Biochemist: Which surface of the target, a Maribacter thioredoxin, does this antibody Fv cover?

Target: MKKSFKKNIGSDIPSLVHFYANWCTPCKLMTPILEQIEEEMGESLNVVEIDVEAKKKLARRYKIKSLPTLLIFKNGEPLWRQSGMIQKDDIKKAIIEFT

Starting Fv: VH: QVQLQESGPGLVKPSETLSLTCTVSGGSFSSSNDLYGWIRQPPGKGLEWIGSIFVSGGSLYNPSLKSRVTISVDTSKNQFSLKMNSMTAADTAVYYCARLVLVEDSPGSSKETLAIEYWGQGTLVTVSS VL: QSALTQPPSVSGAPGQRVAISCTGSSANTGGINGVHWYQQLPRTAPKLLIYGNSKRPSGVPDRFSGSQSGTSASLVITGLQPEDEADYFCQSLDSDGVNLVFGTGTKVTVL

A model of the two together, with the target as the first chain:
């Protein structure tokens, strides 16, 4: 798990990281959107789901103050951040910008 | 009981911006999981979803309207609002604000969907010079 | 944006059964997600009549029922009453899971 997150964000391809919780109603709508994007982009994108209740230290490190929160990483660097719900096409535009 | 009331001008000139406000009463507006939205109905026609907003964050917009619509929330006033730019005669409609709710997709299903729990009374907006 | 397809009108005499279909397209919905129905009486706002394909909110008579199969949903009114004369709209989510899509609407006339 820690290796999975560290390995993904260190990758040369973009990693889309979704911070969520099981009590987060908007997060329930976000998850299927991210699954569709992952299927469409294949090996051009890593998708990582982080449960903030299970990974409180990681959530604190990246200053996750509201849910859902999306981050895009490339080569270990956070390049883009979105707090709150966002629609599929806007997520895809953000990914393409950093591809 | 949650009640929703639209307010704003009933007449808008072509090319100008519509501004509507929905005041929510009879319940908690500040819940982070609350979801509100705007729907419109041209006279004698069907219903069109404009967009939705979670109080905790984020707006969702009908793709066909997204370029000219902004929905926002003001928790201190128990209000959410609609701005729609570049109005034309085709935008003449009754505008409804609404409270949305997440419900089971079917009885006993773990999948969820969105329904409109409560509707405002509606306000007619006419686009005319 | 594609709408869900409904017949423009249906009619029946008092006491009869009427059914209203709500059909998605393969381009719009690969299958129809949980379907909700709204009743719009003349000059009023719509109100929730059926949700989650078949559940009735409190206060909705049991002569209203709903079902779903495949790409189609159905609202059935049994024992048709004069006060049931209204427009009826179905609603679902589209294939990307967050956009509300309404049916084209059906006028029910009581003869």
């Amino acid at each position: 798990m820690k290796k999975s997150f560290k390995k993904n964000i260190g990758s040369d391809i973009p990693s889309l990281v979704h911070f969520y919780a099981n009590w987060c109603t908007p997060c329930k709508l976000m998850t299927p959107i991210l699954e569709q994007i992952e299927e469409e982009m294949g090996e051009s994108l890593n998708v990582v789901e982080i449960d903030v209740e299970a990974k409180k230290k990681l959530a604190r490190r990246y200053k996750i103050k509201s849910l859902p929160t999306l981050l895009i990483f490339k080569n270990g660097e956070p390049l883009w951040r979105q707090s709150g719900m966002i629609q599929k096409d806007d997520i895809k535009k953000a990914i393409i910008e950093f591809t | 009981q949650v009640q929703l009331q639209e307010s704003g001008p009933g007449l808008v000139k072509p090319s100008e911006t519509l501004s509507l406000t929905c005041t929510v009463s009879g319940g908690s507006f500040s819940s982070s999981n609350d979801l509100y939205g705007w729907i419109r109905q041209p006279p004698g026609k069907g219903l069109e979803w404009i967009g939705s907003i979670f109080v905790s964050g984020g707006s969702l917009y009908n793709p066909s309207l997204k370029s000219r619509v902004t929905i926002s929330v003001d928790t201190s006033k128990n209000q959410f609002s609609l701005k729609m730019n570049s109005m034309t005669a085709a935008d003449t409609a009754v505008y409804y604000c609404a409270r949305l709710v997440l419900v089971e997709d079917s009885p006993g299903s773990s999948k969820e969907t969105l329904a409109i729990e409560y509707w405002g009374q509606g306000t007619l907006v006419t686009v005319s010079s | 944006q594609s709408a869900l397809t409904q017949p423009p009108s249906v009619s029946g005499a008092p006491g009869q059964r009427v059914a209203i279909s709500c059909t998605g397209s393969s381009a719009n919905t690969g299958g129809i997600n949980g379907v909700h129905w709204y009743q719009q009486l003349p000059r009023t706002a719509p109100k929730l009549l059926i949700y989650g394909n078949s559940k009735r909110p409190s206060g909705v008579p049991d002569r209203f029922s709903g079902s779903q199969s495949g790409t189609s949903a159905s609202l059935v009114i049994t024992g048709l009453q004069p006060e049931d004369e209204a427009d009826y709209f179905c609603q679902s989510l589209d294939s990307d899971g967050v956009n509300l899509v309404f049916g084209t609407g059906t006028k029910v006339t009581v003869l």

Structural biologist: It covers a helical stretch from Thr25 to Gln36 and a neighbouring segment from Met85 to Asp90. All structures and binding effects here are computed, not measured. HC and LC mark the antibody's heavy and light chains, each numbered sequentially; unmarked residues are the target's. Each trial edits the template, the best design so far.

Biochemist: The first trial changes HC phenylalanine 54 to tyrosine, glycine 58 to phenylalanine, serine 59 to isoleucine and leucine 60 to glutamine. HC Phe54 rests on Pro26, Leu29 and Met85, the middle two graze Met85, and HC Leu60 meets Gln87. Does this help or harm?

Structural biologist: It harms predicted binding. No reliable pose emerges, and no single edit can be blamed.

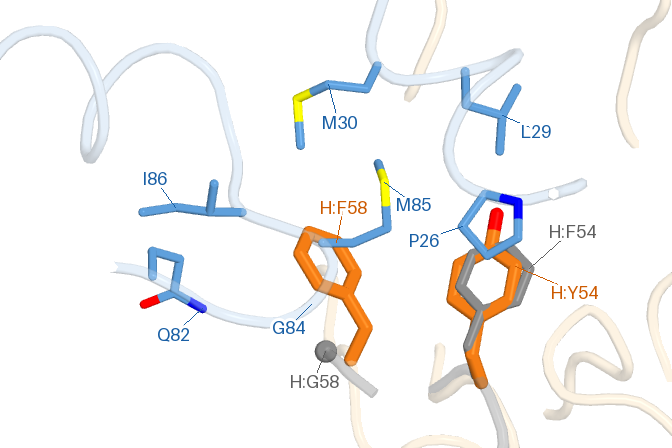
HC glycine 58 to phenylalanine and phenylalanine 54 to tyrosine, overlaid on the template pose, with old side chains gray, new ones orange and target residues, including Met85, blue. These views use one predicted model apiece and draw its polar contacts as dashes; the text counts only contacts that most of the models share.

Biochemist: Verdict on HC asparagine 33 to histidine? The asparagine lies against Thr25.

Structural biologist: Neutral, as modelled. Histidine keeps that contact, apparently adding little.

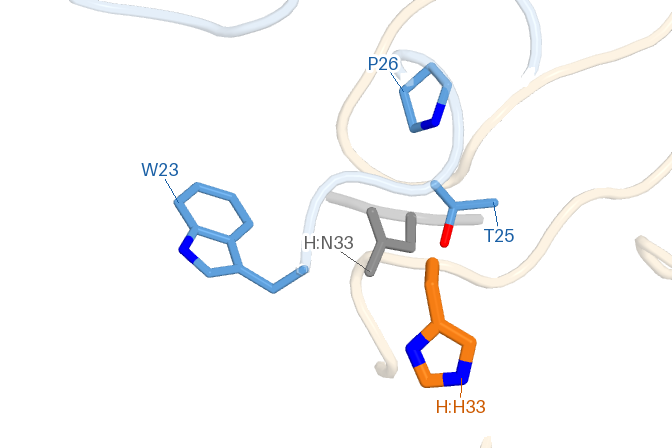
HC asparagine 33 to histidine, beside Trp23, Thr25 and Pro26.

Biochemist: Classify HC serine 59 to leucine, where serine brushes Met85: enhancing, neutral or detrimental?

Structural biologist: Predicted neutral. Leucine also just brushes Met85, so probably buries little extra surface.

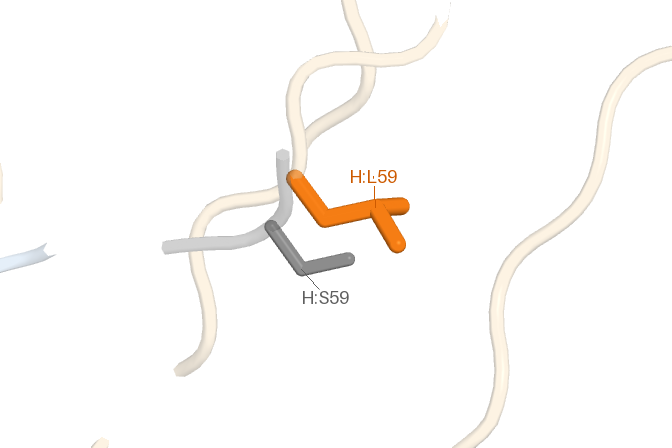
HC serine 59 to leucine.

Biochemist: HC Gly58 skims Met85. Tell me plainly whether HC glycine 58 to lysine helps or harms.

Structural biologist: It is predicted to harm, leaving no dependable pose. A long, charged side chain may not fit this part of CDR-H2.

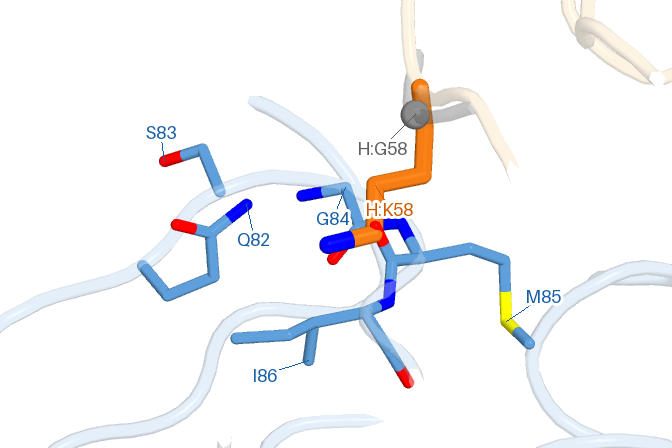
HC glycine 58 to lysine, overlaid on the template pose near Gly84 and Met85.

Biochemist: Verdict on LC serine 95 to glutamine? The serine's backbone hydrogen-bonds to Gln36.

Structural biologist: Computed as neutral. The bond gives way to a glancing contact, suggesting it is dispensable.

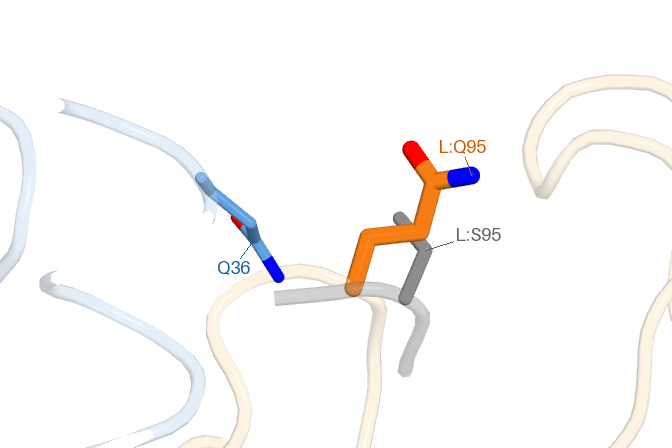
LC serine 95 to glutamine, beside Gln36.

Biochemist: How would you classify HC leucine 114 to arginine? The leucine lightly touches Leu29.

Structural biologist: Detrimental in the prediction, with the pose uncertain. A bulky charge probably sits poorly beside hydrophobic Leu29.

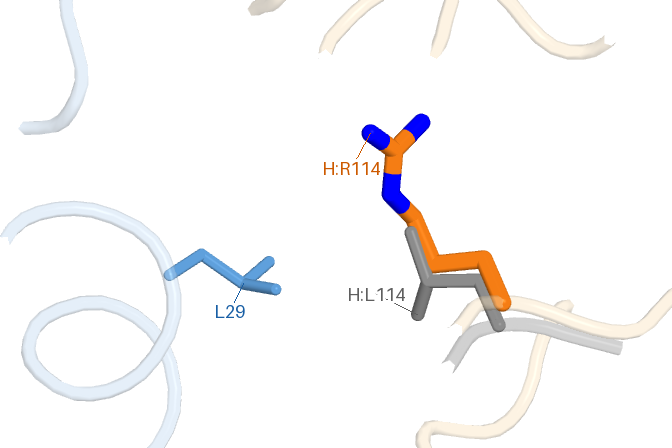
HC leucine 114 to arginine, overlaid on the template pose near Leu29.

Biochemist: Does HC glutamate 117 to aspartate help or harm? The glutamate has no stable target contact.

Structural biologist: Neither, really, by prediction. Aspartate has none either, which may explain it, although HC Leu102 picks up contact with Lys28.

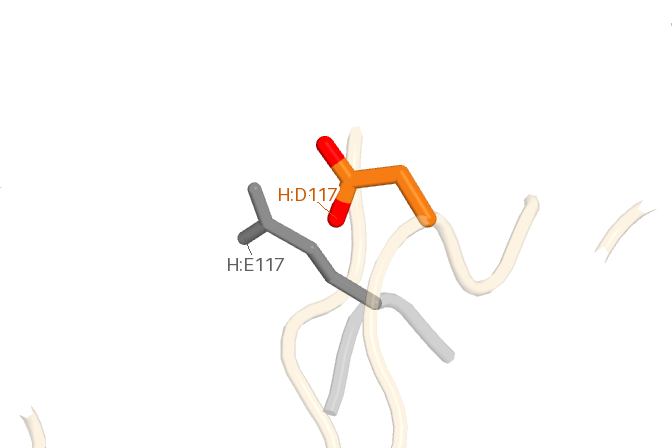
HC glutamate 117 to aspartate.

Biochemist: Take HC phenylalanine 54 to arginine, serine 56 to arginine, glycine 58 to asparagine and leucine 102 to glutamate. HC Phe54 covers Pro26, Leu29 and Met85, HC Ser56 lacks steady contact, HC Gly58 grazes Met85, and HC Leu102 presses on Thr25 and Leu29. Verdict?

Structural biologist: Predicted detrimental, without a trustworthy pose. Putting charges at two hydrophobic contacts is a plausible cause, though no edit is isolated.

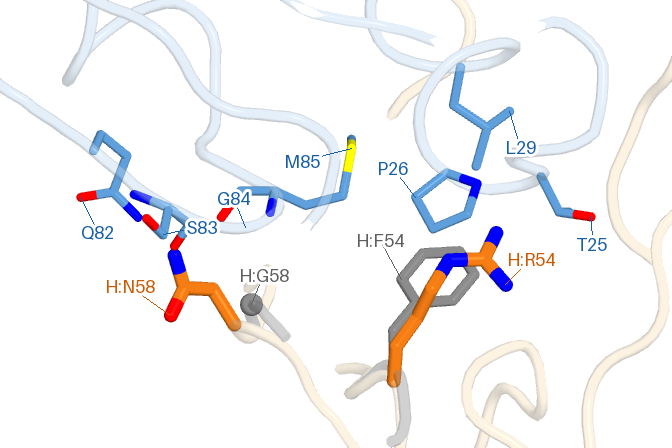
HC phenylalanine 54 to arginine and glycine 58 to asparagine, overlaid on the template pose near Pro26, Leu29 and Met85.

Biochemist: Classify HC serine 56 to isoleucine, at that unengaged position.

Structural biologist: Neutral for modelled affinity. The pose changes and isoleucine grazes Ile33, perhaps too lightly to matter.

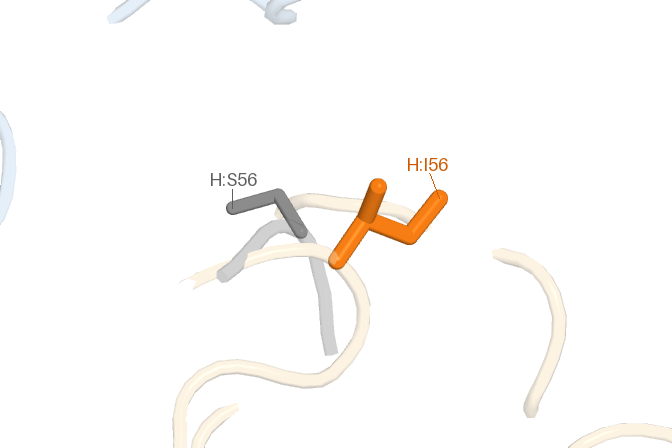
HC serine 56 to isoleucine, with the template overlaid on the new pose.

Biochemist: Now HC phenylalanine 54 to leucine, glycine 57 to arginine, tyrosine 61 to histidine and leucine 102 to tyrosine. HC Phe54 and HC Leu102 share Leu29, while the backbones of HC Gly57 and HC Tyr61 hydrogen-bond to Met85 and Gln87 respectively. Help or harm?

Structural biologist: Harm is predicted, and the pose becomes unreliable. Reshaping several contacts together may spoil the fit.

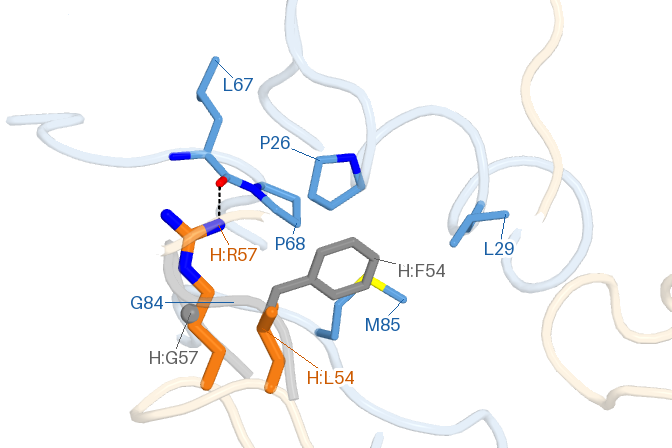
HC glycine 57 to arginine and phenylalanine 54 to leucine, near Pro26, Leu29 and Met85.

Biochemist: Verdict on HC glycine 57 to valine alone, at that backbone bond to Met85?

Structural biologist: Detrimental, as computed. No convincing pose forms; branched valine is probably too bulky so near the target's backbone.

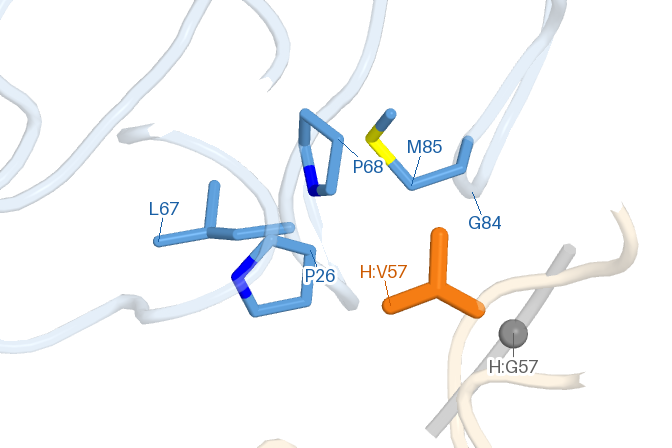
HC glycine 57 to valine, overlaid on the template pose near Pro26, Pro68 and Met85.

Biochemist: Classify HC leucine 102 to histidine, where leucine lies on Thr25 and Leu29.

Structural biologist: Detrimental to predicted affinity, with no settled pose. A polar ring likely substitutes poorly for aliphatic packing.

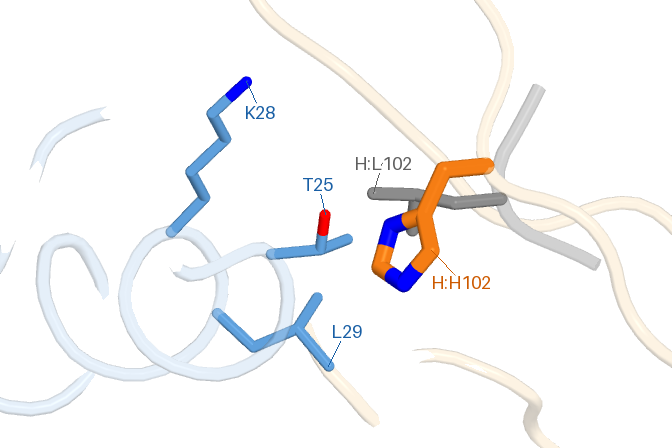
HC leucine 102 to histidine, beside Thr25, Lys28 and Leu29.

Biochemist: HC Tyr61 bonds to Gln87 through its backbone. Does HC tyrosine 61 to phenylalanine help or harm?

Structural biologist: Neither, in the model. The bond survives, so the hydroxyl seems unnecessary. The template is still the starting design.

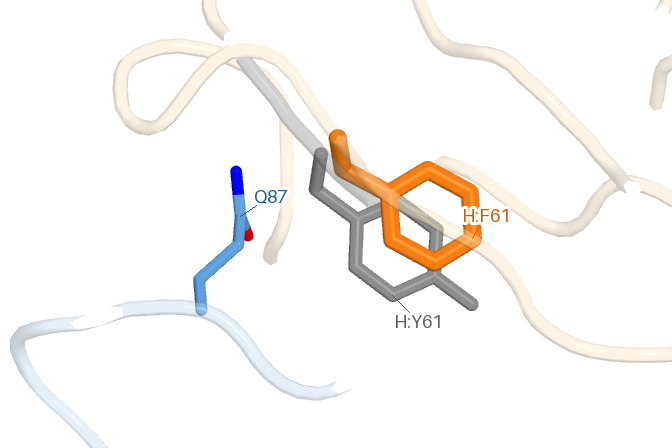
HC tyrosine 61 to phenylalanine, beside Gln87.

Biochemist: Verdict on LC serine 95 to leucine, back at the bond to Gln36?

Structural biologist: Predicted beneficial, and it becomes the template. Leucine only skims Gln36, but LC Asp96 gains a salt bridge with Lys88 and LC Val98 meets Leu29. Since glutamine brings no gain, a hydrophobic residue may seat CDR-L3 better.

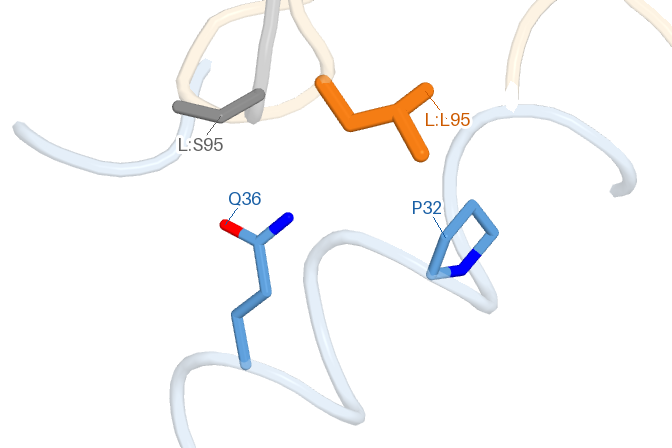
LC serine 95 to leucine near Pro32 and Gln36, with the previous template overlaid on the new pose.

Biochemist: Classify HC glutamate 112 to valine. The glutamate forms a salt bridge with Lys28.

Structural biologist: Enhancing, by prediction, so it is carried forward. Valine nestles against Lys28 and Leu29, while HC Asn33 loses a hydrogen bond to Thr25. Covering nonpolar surface plausibly outweighs a salt bridge that competes with water.

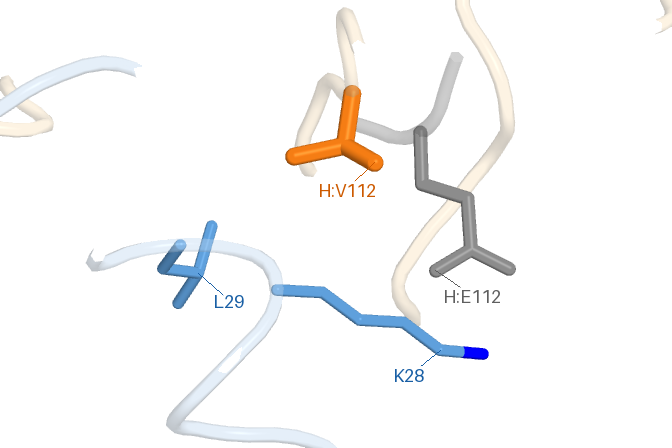
HC glutamate 112 to valine, beside Lys28 and Leu29.

Biochemist: In this template HC Gly57 has no steady contact. Does HC glycine 57 to alanine help or harm?

Structural biologist: It helps predicted binding greatly and joins the template. Alanine rests on Pro26 and restores the backbone bond with Met85. HC Asn33 bonds to Thr25's backbone, HC Lys66 bonds to Gln87, and HC Glu104 pairs with Lys28, which HC Val112 releases. A methyl probably fits where valine cannot, and may steady the loop.

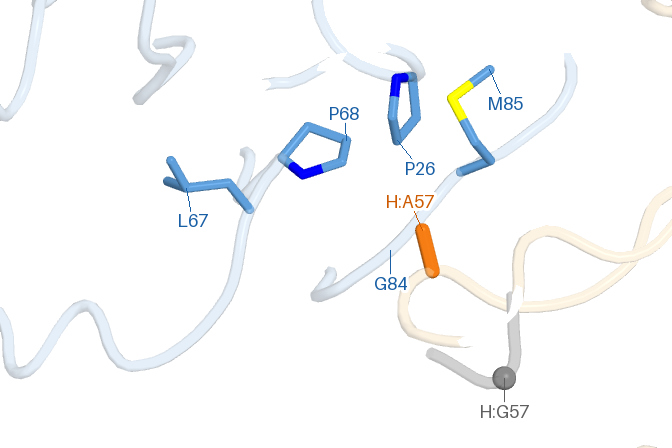
HC glycine 57 to alanine near Pro26 and Met85, with the previous template overlaid on the new pose.

Biochemist: Verdict on HC phenylalanine 54 to tyrosine, serine 56 to glycine, valine 101 to isoleucine and serine 109 to lysine? Only the phenylalanine has steady contacts, with Pro26, Leu29 and Met85.

Structural biologist: Beneficial, as modelled; all four are kept. Tyrosine retains those contacts, HC Gly56 brushes Ser66 and Leu67, and the other two stay unengaged. HC Leu35 gains packing against Thr25, while HC Lys66 loses its Gln87 bond. These contacts don't reveal which edit matters.

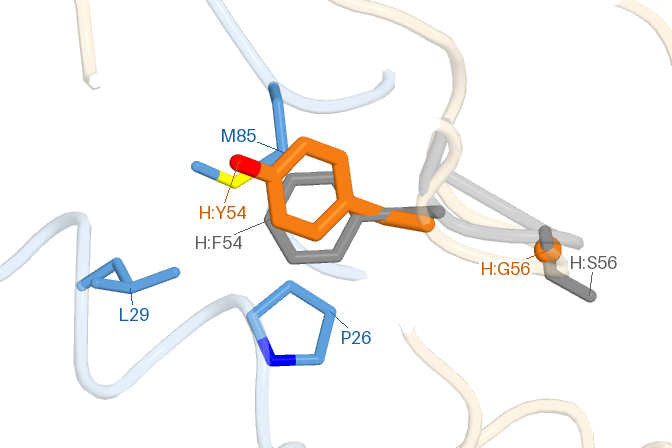
HC phenylalanine 54 to tyrosine and serine 56 to glycine, with Pro26, Leu29 and Met85.

Biochemist: Classify HC serine 59 to threonine. The serine now lacks any stable contact.

Structural biologist: Predicted neutral, presumably because threonine makes none either. The template stays.

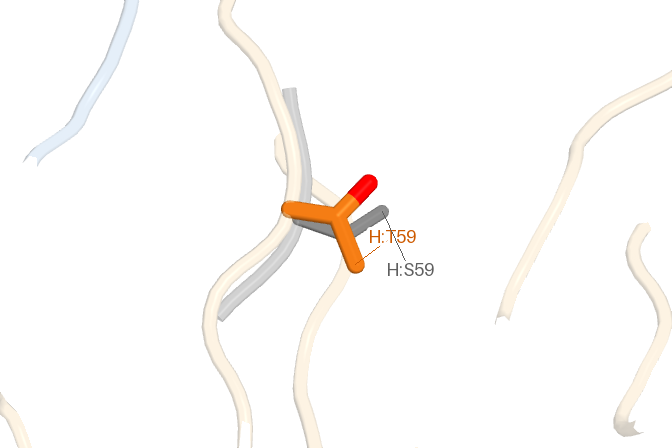
HC serine 59 to threonine.

Biochemist: Which design is best overall?

Structural biologist: The current template, predicted to bind far better than the start. It carries LC Leu95 and, on HC, Tyr54, Gly56, Ala57, Ile101, Lys109 and Val112.

Final Fv: VH: QVQLQESGPGLVKPSETLSLTCTVSGGSFSSSNDLYGWIRQPPGKGLEWIGSIYVGAGSLYNPSLKSRVTISVDTSKNQFSLKMNSMTAADTAVYYCARLILVEDSPGKSKVTLAIEYWGQGTLVTVSS VL: QSALTQPPSVSGAPGQRVAISCTGSSANTGGINGVHWYQQLPRTAPKLLIYGNSKRPSGVPDRFSGSQSGTSASLVITGLQPEDEADYFCQSLDLDGVNLVFGTGTKVTVL

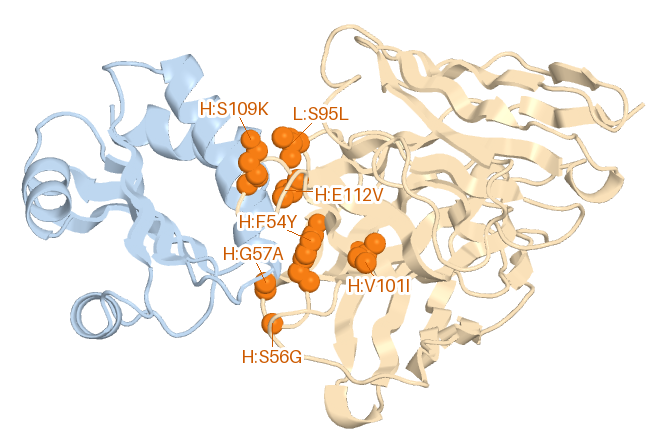
The final complex, with the target pale blue, the binder pale orange and side chains that differ from the start as orange spheres.

Biochemist: So what does this target want from a binder?

Structural biologist: The predictions favor a nonpolar cover over Pro26, Leu29 and Met85: an aromatic ring at HC 54, and aliphatic side chains at HC 60, 102, 112 and 114. They favor small alanine at HC 57, pairing backbones with Met85, and leucine at LC 95, which ends up against Pro32 and Ile33. Around this core, salt bridges join HC Glu104 to Lys28, HC Lys66 to Asp90 and LC Asp96 to Lys88, while CDR-H1 hydrogen-bonds to Thr25.

They disfavor valine at HC 57, lysine at HC 58, histidine at HC 102 and arginine at HC 114, which suggests keeping bulk away from the CDR-H2 backbone contact and polar or charged groups off Leu29.